User: The target is an HPr domain-containing protein from a Planctomycetaceae bacterium.

Target sequence: MEPLPSTMFVKQETVCRRIVVVNMENGLHLVPCSRIAQTASKFECAIQITKDDNTVDAKNIFDLMTLNAVNGASLTIQAKGDGAEQLVAALVNLFDTNFAEE

Starting binder sequence: GEDEDELELEESEDFLEFLEKQFERLDPRVRDALEDAVERDDDDDDDDAEERFIRIFREDNGNANEDTARQIIQLYKYKKKFQRRLEEED

Modelled complex:
């Protein structure tokens, strides 16, 4: 049995990636993490956040908190699938507003 | 607040349901330890229960630090207090 060439299994999914910076004195603590996970959970697409070498599921508050992102940290937001652009935009807006609301 | 840091979290039943689902993502062993740590909050002497939760949580989440585990305890306490407040407003 010969494996198929990898090019024959090219699965094209929408991938959206953005870099954001934490701009909050207390960093990405419990409140921002809950807002991120709640927002991400409204979408079916997969979404991850990476800090340095740590990548976590952005739909999980506890995983997000393990990033230990302090004020000034750079994070990569990456979503795959239908709605990825809308989801990433929603999360970027949270960071742009420093999780202020409502 | 001295009781706990005042958290600016959404105060809605939809958010409470979301939190319930989040805590269900925890390994049952981790969740049991968390409930024990929060249950002792009424006595103000919960260091041992919190310490046990921290160890168990870190076992399940290799990158976790102590501050992260403590914040998870605070989130669970918030959920409990919010549930209690909803029941008392009627």
């Amino acid at each position: 049995m010969e494996p198929l060439p990898s090019t024959m299994f090219v699965k094209q999914e929408t991938v959206c990636r953005r870099i954001v910076v934490v701009n909050m004195e207390n960093g990405l603590h419990l409140v921002p993490c809950s807002r991120i996970a709640q927002t991400a959970s409204k979408f079916e697409c997969a979404i991850q956040i990476t800090k340095d070498d740590n990548t976590v599921d952005a739909k999980n508050i506890f995983d997000l908190m393990t990033l230990n992102a302090v004020n000034g940290a750079s994070l990569t937001i990456q979503a795959k699938g239908d709605g990825a652009e809308q989801l990433v935009a929603a999360l970027v807006n949270l960071f742009d507003t420093n999780f202020a609301e409502e | 607040g001295e009781d706990e840091d005042e958290l600016e979290l959404e105060e809605s039943e939809d958010f409470l349901e979301f939190l319930e689902k989040q805590f269900e993502r925890l390994d049952p062993r981790v969740r049991d330890a968390l409930e024990d740590a929060v249950e002792r909050d009424d006595d103000d002497d919960d260091d041992d229960a919190e310490e046990r939760f921290i160890r168990i949580f870190r076992e399940d989440n290799g990158n976790a630090n102590e501050d992260t585990a403590r914040q998870i305890i605070q989130l669970y306490k918030y959920k409990k207090k919010f549930q209690r407040r909803l029941e008392e407003e009627d």

Expert: Every structure and outcome here is computed by a structural model, so the effects are plausible but have not been measured.

User: What does Asp41Ala/Asn61Phe/Gln74Leu do to the binder?

Expert: This variant is predicted to bind better and becomes the baseline. Binder Asn61, in a loop, had no lasting contact, whereas Phe61 lies against target Phe62 and Thr66. Positions 41 and 74 stay off the target. Covering hydrophobic surface with the new ring is the likeliest explanation, though the substitutions are not tested separately.

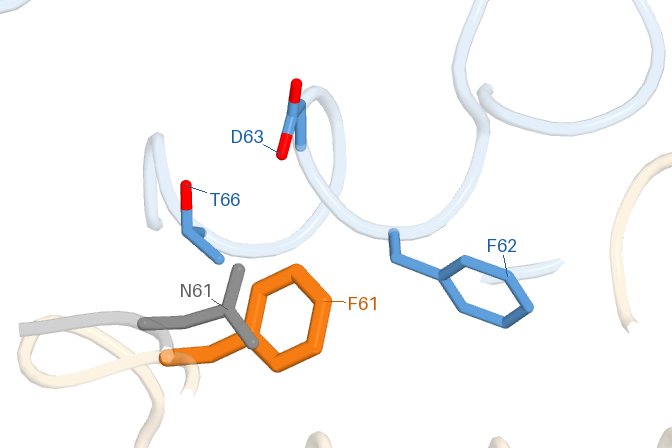
Asn61Phe near target Phe62, Asp63 and Thr66, with the old side chain gray, the new one orange and target residues blue. In every panel, a dashed line is a polar contact in that particular model; some don't hold up in repeat predictions, and the text doesn't count them.

User: What about Glu8Phe/Gln22Tyr?

Expert: It ranks far lower, with no reliable binding arrangement, so the baseline stays. Binder Glu8 only grazed target Val31. Gln22, in the first helix, hydrogen-bonded to the backbone of target Lys59 and Ile61 while resting against Ile61 and Phe62. A bulky tyrosine probably cannot reproduce that amide's fit.

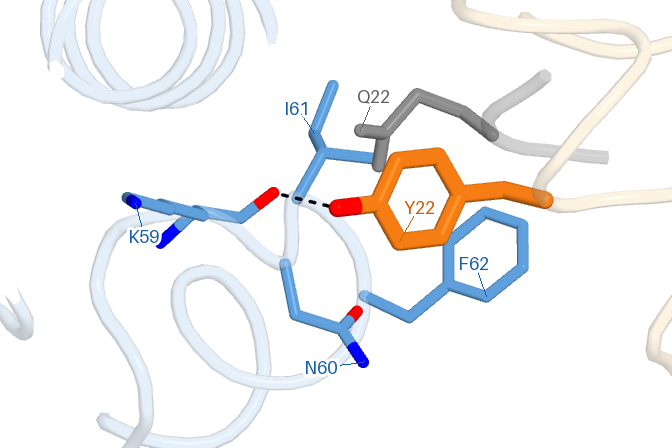
Gln22Tyr beside target Lys59, Asn60, Ile61 and Phe62.

User: How does Phe18His/Gln71Arg compare?

Expert: It is a much poorer predicted binder and is dropped. The smaller, more polar His18 still meets target Ala37 and Gln38 but loses Ile61. In the fourth helix, Arg71 keeps target Met65 but gives up the glutamine's packing and backbone hydrogen bond with target Leu30. Either loss could matter.

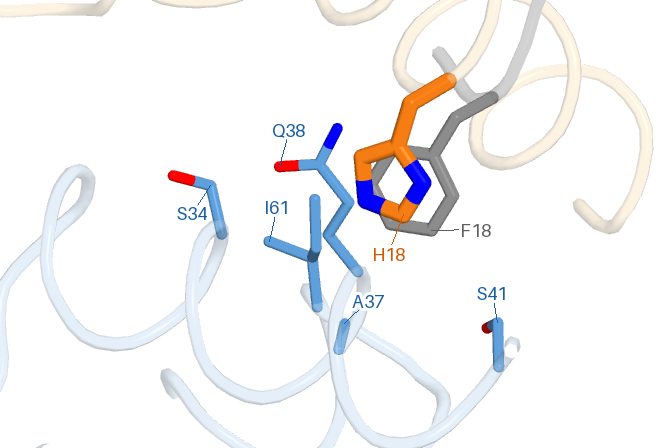
Phe18His among target Ala37, Gln38 and Ile61.

User: And Gln22Phe/Gln71Phe?

Expert: The pair is expected to hurt badly and is not kept. The model cannot place the binder with confidence. Both glutamines hydrogen-bonded to the target backbone, which phenylalanine side chains cannot do, so extra hydrophobic surface seems a poor exchange here.

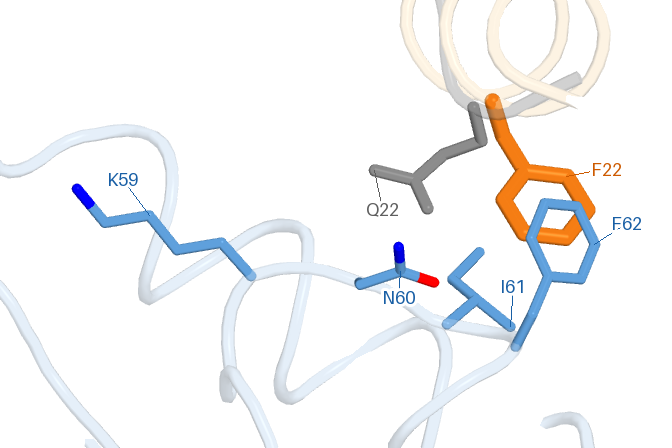
Gln22Phe laid onto the earlier pose, near target Lys59, Ile61 and Phe62.

User: What happens with Leu7Arg/Glu8Asn/Ala64Leu?

Expert: Predicted binding is worse, and the baseline stands. Binder Leu7 rested against target Leu30, a hydrophobic contact that charged Arg7 does not keep and the likeliest cost. Asn8 loses a faint contact with target Val31, while Leu64 only brushes target Thr66, as alanine did.

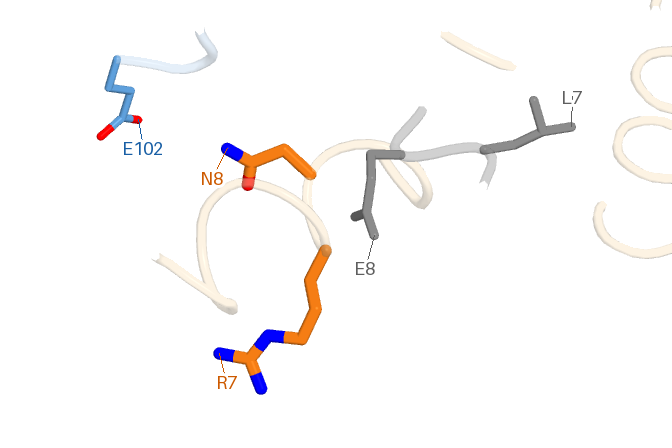
Glu8Asn and Leu7Arg near target Glu102, with the old binder laid onto the new pose.

User: How about Leu7Val/Phe18Leu/Leu19Gln?

Expert: This variant ranks much lower, has no dependable pose and is set aside. Smaller side chains may fall short of target Leu30 from position 7, and of target Ala37, Gln38 and Ile61 from position 18. Gln19 also puts a polar group where leucine skimmed target Ile61.

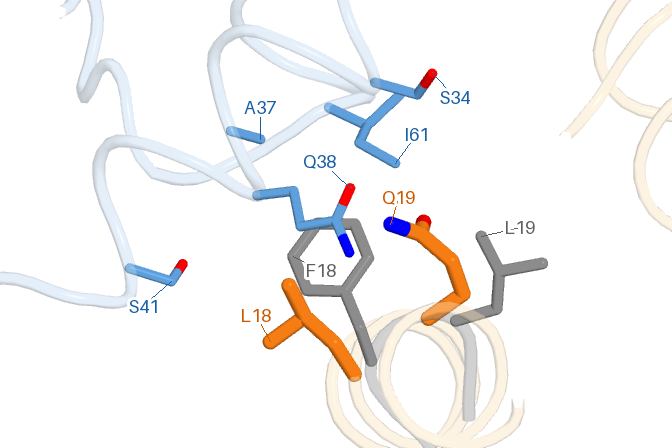
Phe18Leu and Leu19Gln laid onto the earlier pose, near target Ala37, Gln38 and Ile61.

User: What is the effect of Phe18Pro/Gln22Met/Ile72Glu?

Expert: It is predicted to bind far worse, with no convincing complex, and is discarded. Proline removes the ring at 18 and may distort the first helix. Methionine lacks the hydrogen-bonding amide of Gln22, and Glu72 brings a charge where isoleucine met target Phe62. Any of these could be responsible.

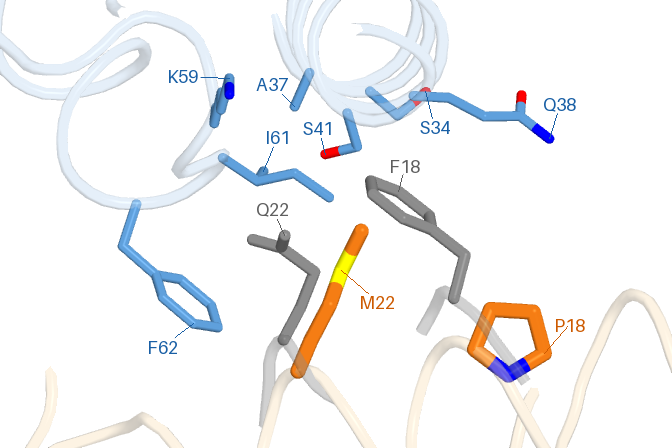
Gln22Met and Phe18Pro laid onto the earlier pose, near target Gln38, Lys59, Ile61 and Phe62.

User: And Leu26Val/Ile72Asn/Leu75Tyr?

Expert: The ranking falls steeply and the pose is uncertain, so the baseline holds. Binder Leu26 and Ile72 both leaned on target Phe62, and Leu75 on target Leu30. Shortening the first, making the second polar and enlarging the third probably spoils the hydrophobic fit.

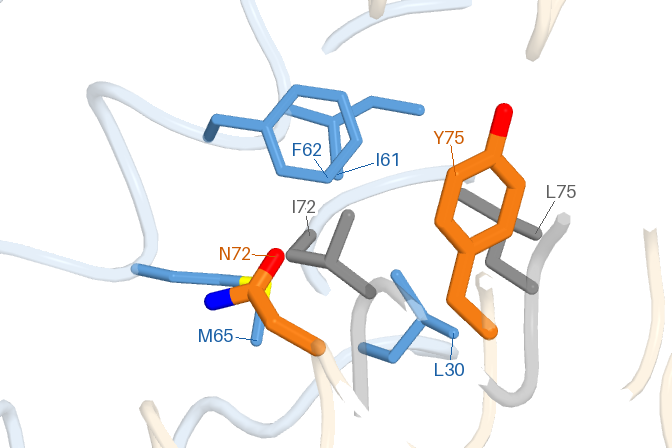
Leu75Tyr and Ile72Asn near target Leu30, Ile61, Phe62 and Met65.

User: What does Phe15Tyr/Asn63Arg do?

Expert: It is a better predicted binder and is the new baseline. Phe15 lay against target Ser34 and Gln38; Tyr15 keeps Gln38 and hydrogen-bonds to Ser34. The longer Arg63 reaches target Asn54, packing and hydrogen-bonding there while retaining the backbone bond to target Asn68. Both add polar contacts, so either may contribute.

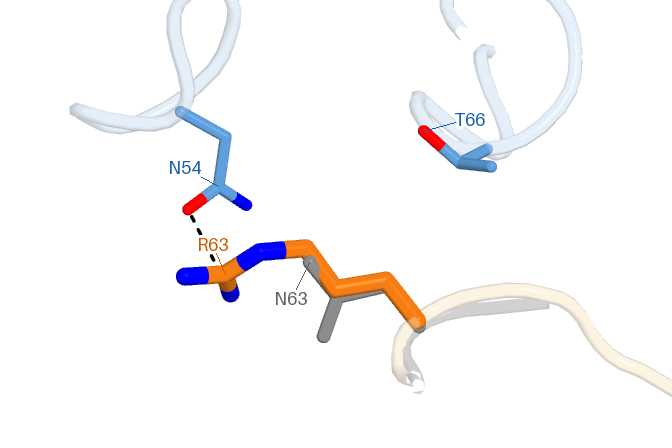
Asn63Arg near target Asn54 and Thr66.

User: How does Phe53Ala/Asn65Thr/Tyr76Met fare?

Expert: It ranks higher and is carried forward, although the contacts do not explain why. Binder positions 53 and 76 have no lasting contact before or after, and Thr65 merely grazes target Asn68, to which Asn65 hydrogen-bonded.

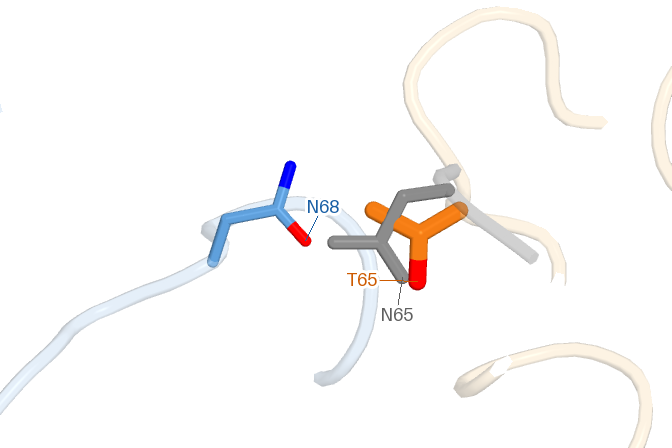
Asn65Thr beside target Asn68.

User: What about Phe23Tyr/Thr68Tyr/Leu75Ala?

Expert: These are expected to hurt greatly and are not adopted. No trustworthy pose emerges. Tyr23 adds a hydroxyl where phenylalanine met target Phe62, Tyr68 may crowd target Met65 where threonine fitted, and Ala75 is probably too short to replace leucine against target Leu30.

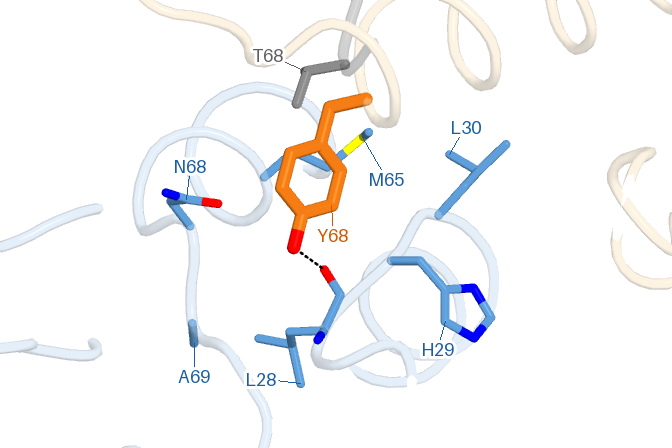
Thr68Tyr near target Leu30, Met65 and Asn68.

User: And Glu8Asp/Glu10Pro/Thr68Ala?

Expert: This combination is expected to help and becomes the baseline. Ala68 keeps threonine's contact with target Met65. Asp8, like the glutamate, sits near the similarly charged target Glu101, and Pro10 gives up a hydrogen bond to target Gln38. Elsewhere, binder Arg25 gains contact with target Asn60, and binder Leu75 with target Ile61. Closer seating may explain the gain, but no single substitution can be credited.

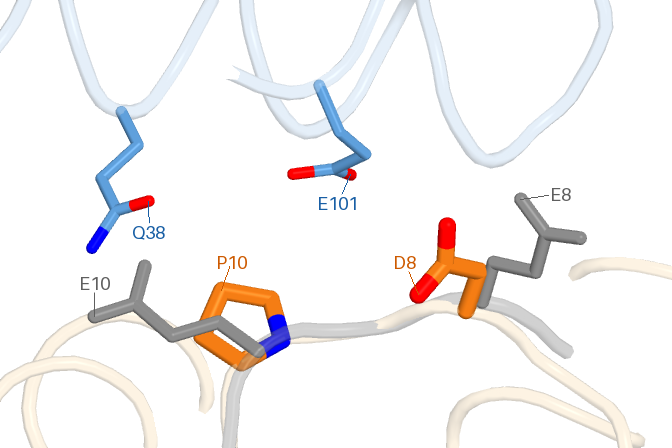
Glu8Asp and Glu10Pro near target Gln38 and Glu101.

User: What comes of Tyr15Ser/Phe57Tyr/Thr65Tyr?

Expert: It is predicted to bind much worse and is dropped. Little Ser15 loses target Ser34 and Gln38, Tyr57 loses the contact Phe57 made with target Phe62, and Tyr65 loses a faint one with target Asn68. The binder shifts, and its Phe61 leaves target Phe62 and Thr66. These losses apparently outweigh the contacts gained in the new position.

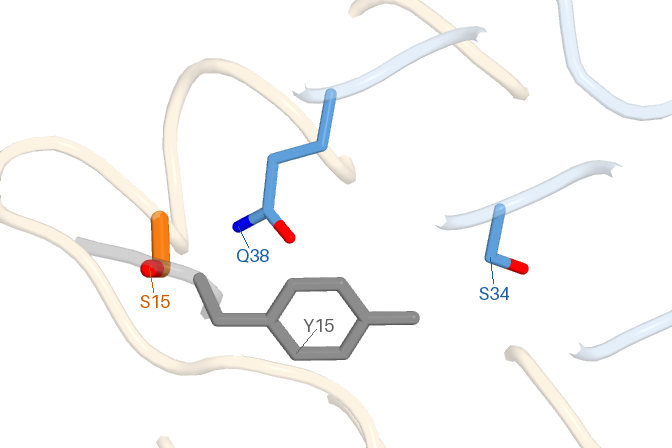
Tyr15Ser near target Ser34 and Gln38.

User: How about Phe23Asp/Leu26Phe/Gln71Asn?

Expert: This is a far poorer predicted binder, leaving the baseline in place. Charged Asp23 hardly reaches target Phe62, though Phe26 keeps the leucine's contact with it. Asn71, a carbon shorter than glutamine, retains target Met65 but loses Leu30 and its backbone hydrogen bond. A new salt bridge from binder Arg25 to target Asp63 does not appear to compensate.

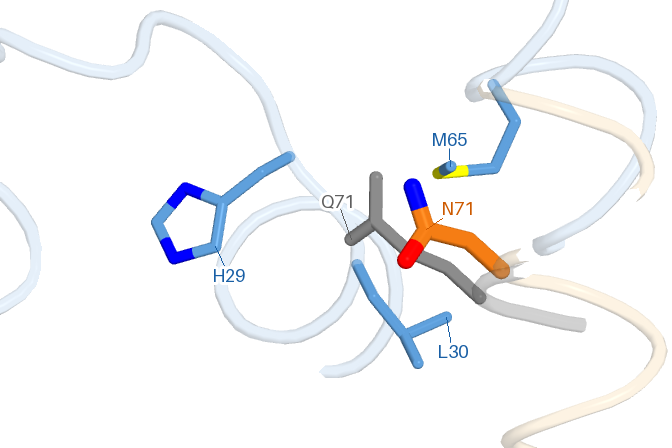
Gln71Asn near target His29, Leu30 and Met65.

User: What does Asp5Glu/Asp90Gln change?

Expert: The ranking is about the same, so the baseline is retained. Both positions lie near the binder's ends and make no lasting target contact with either side chain.

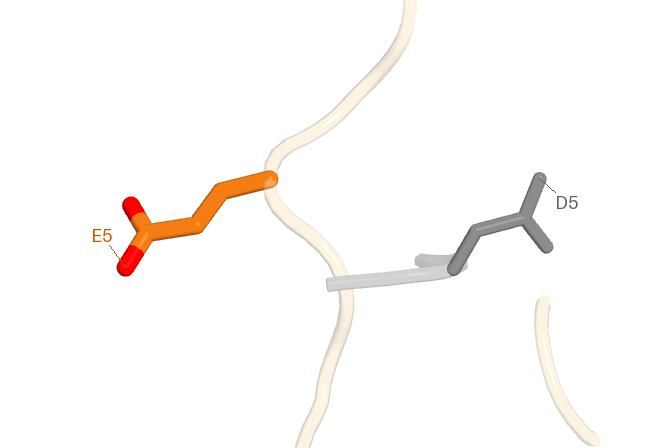
Asp5Glu with the old binder laid onto the new pose and no target residue close enough to draw.

User: And Phe18Thr/Gln22Lys/Leu75Ile?

Expert: It ranks far lower, lacks a credible pose and is not kept. Threonine is probably too small to cover target Ala37, Gln38, Ser41 and Ile61 as Phe18 does. Lysine replaces the Gln22 amide with a long, charged chain, and isoleucine's branching may alter the fit against target Leu30 and Ile61.

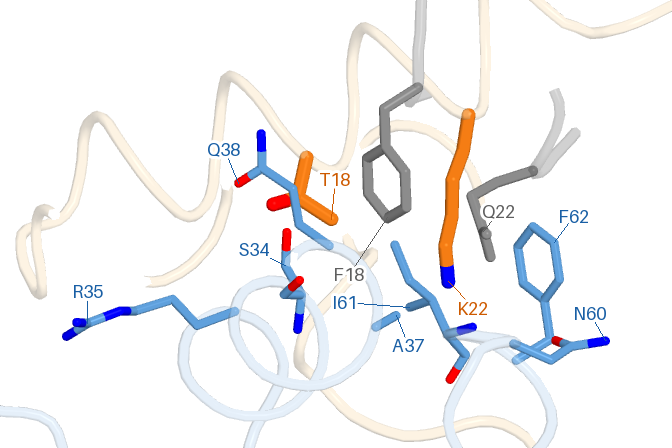
Gln22Lys and Phe18Thr laid onto the earlier pose, near target Ala37, Gln38, Ile61 and Phe62.

User: What happens with Phe23Met/Leu26Trp/Arg63Glu?

Expert: Predicted binding is much worse, and the baseline stays. Met23 and Trp26 still contact target Phe62. In the baseline, however, Arg63 forms a salt bridge with target Asp53 and also meets target Asn54 and Asn68. Glu63 keeps none of this, plausibly because Asp53 repels it. Binder Arg25 also loses its salt bridge to target Asp57, so the charge reversal may not be the only cause.

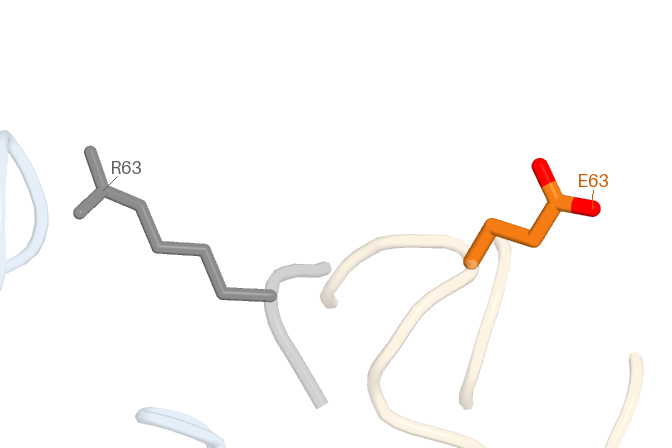
Arg63Glu with the old binder laid onto the new pose and no target residue close enough to draw.

User: How does Phe23Val/Phe57Ile/Ala68Trp do?

Expert: It is expected to hurt severely and is set aside. Both phenylalanines met target Phe62, which Val23 only brushes and Ile57 no longer holds. Trp68 adds target Thr66 to its Met65 contact, but binder Arg63 loses its backbone bond to target Asn68, and binder Leu75 loses target Ile61. Thinner cover over Phe62 and crowding at 68 are both possible causes.

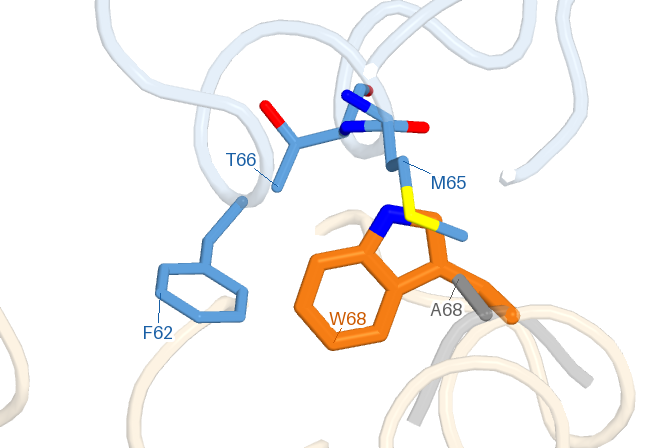
Ala68Trp near target Phe62, Met65 and Thr66.

User: Which design ranks highest overall?

Expert: It is the baseline reached with Glu8Asp/Glu10Pro/Thr68Ala, which also carries Asp41Ala/Asn61Phe/Gln74Leu, Phe15Tyr/Asn63Arg and Phe53Ala/Asn65Thr/Tyr76Met. It is predicted to bind far better than the start, and its modelled interface is confident.

Final binder sequence: GEDEDELDLPESEDYLEFLEKQFERLDPRVRDALEDAVERADDDDDDDAEERAIRIFREDFGRATEDAARQIILLMKYKKKFQRRLEEED

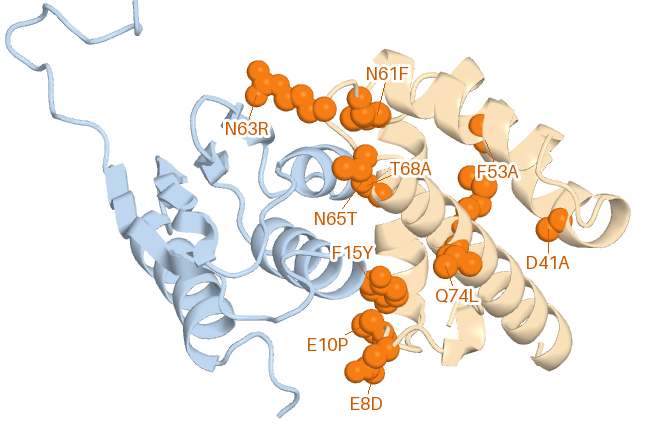
The whole final complex, with the target pale blue, the binder pale orange and side chains that differ from the start as orange spheres.

User: What does this target want from a binder?

Expert: The predictions favor hydrophobic cover around target Phe62, supplied by binder Phe23, Leu26, Phe57, Phe61 and Ile72. Binder Phe18 and Leu75 meet target Ile61, while Leu7 and Leu75 meet target Leu30. A small residue suits binder position 68, against target Met65.

They also favor well-placed polar groups: binder Gln22 and Gln71 bonding to the target backbone, Tyr15 to target Ser34, and Arg25 and Arg63 pairing with target Asp57 and Asp53.

The substitutions always come in groups, so individual roles are inferred. With that caveat, the predictions argue against replacing those glutamines, shrinking the rings at binder positions 15, 18, 23 or 57, putting charge into the hydrophobic contacts, making 63 acidic or adding bulk at 68.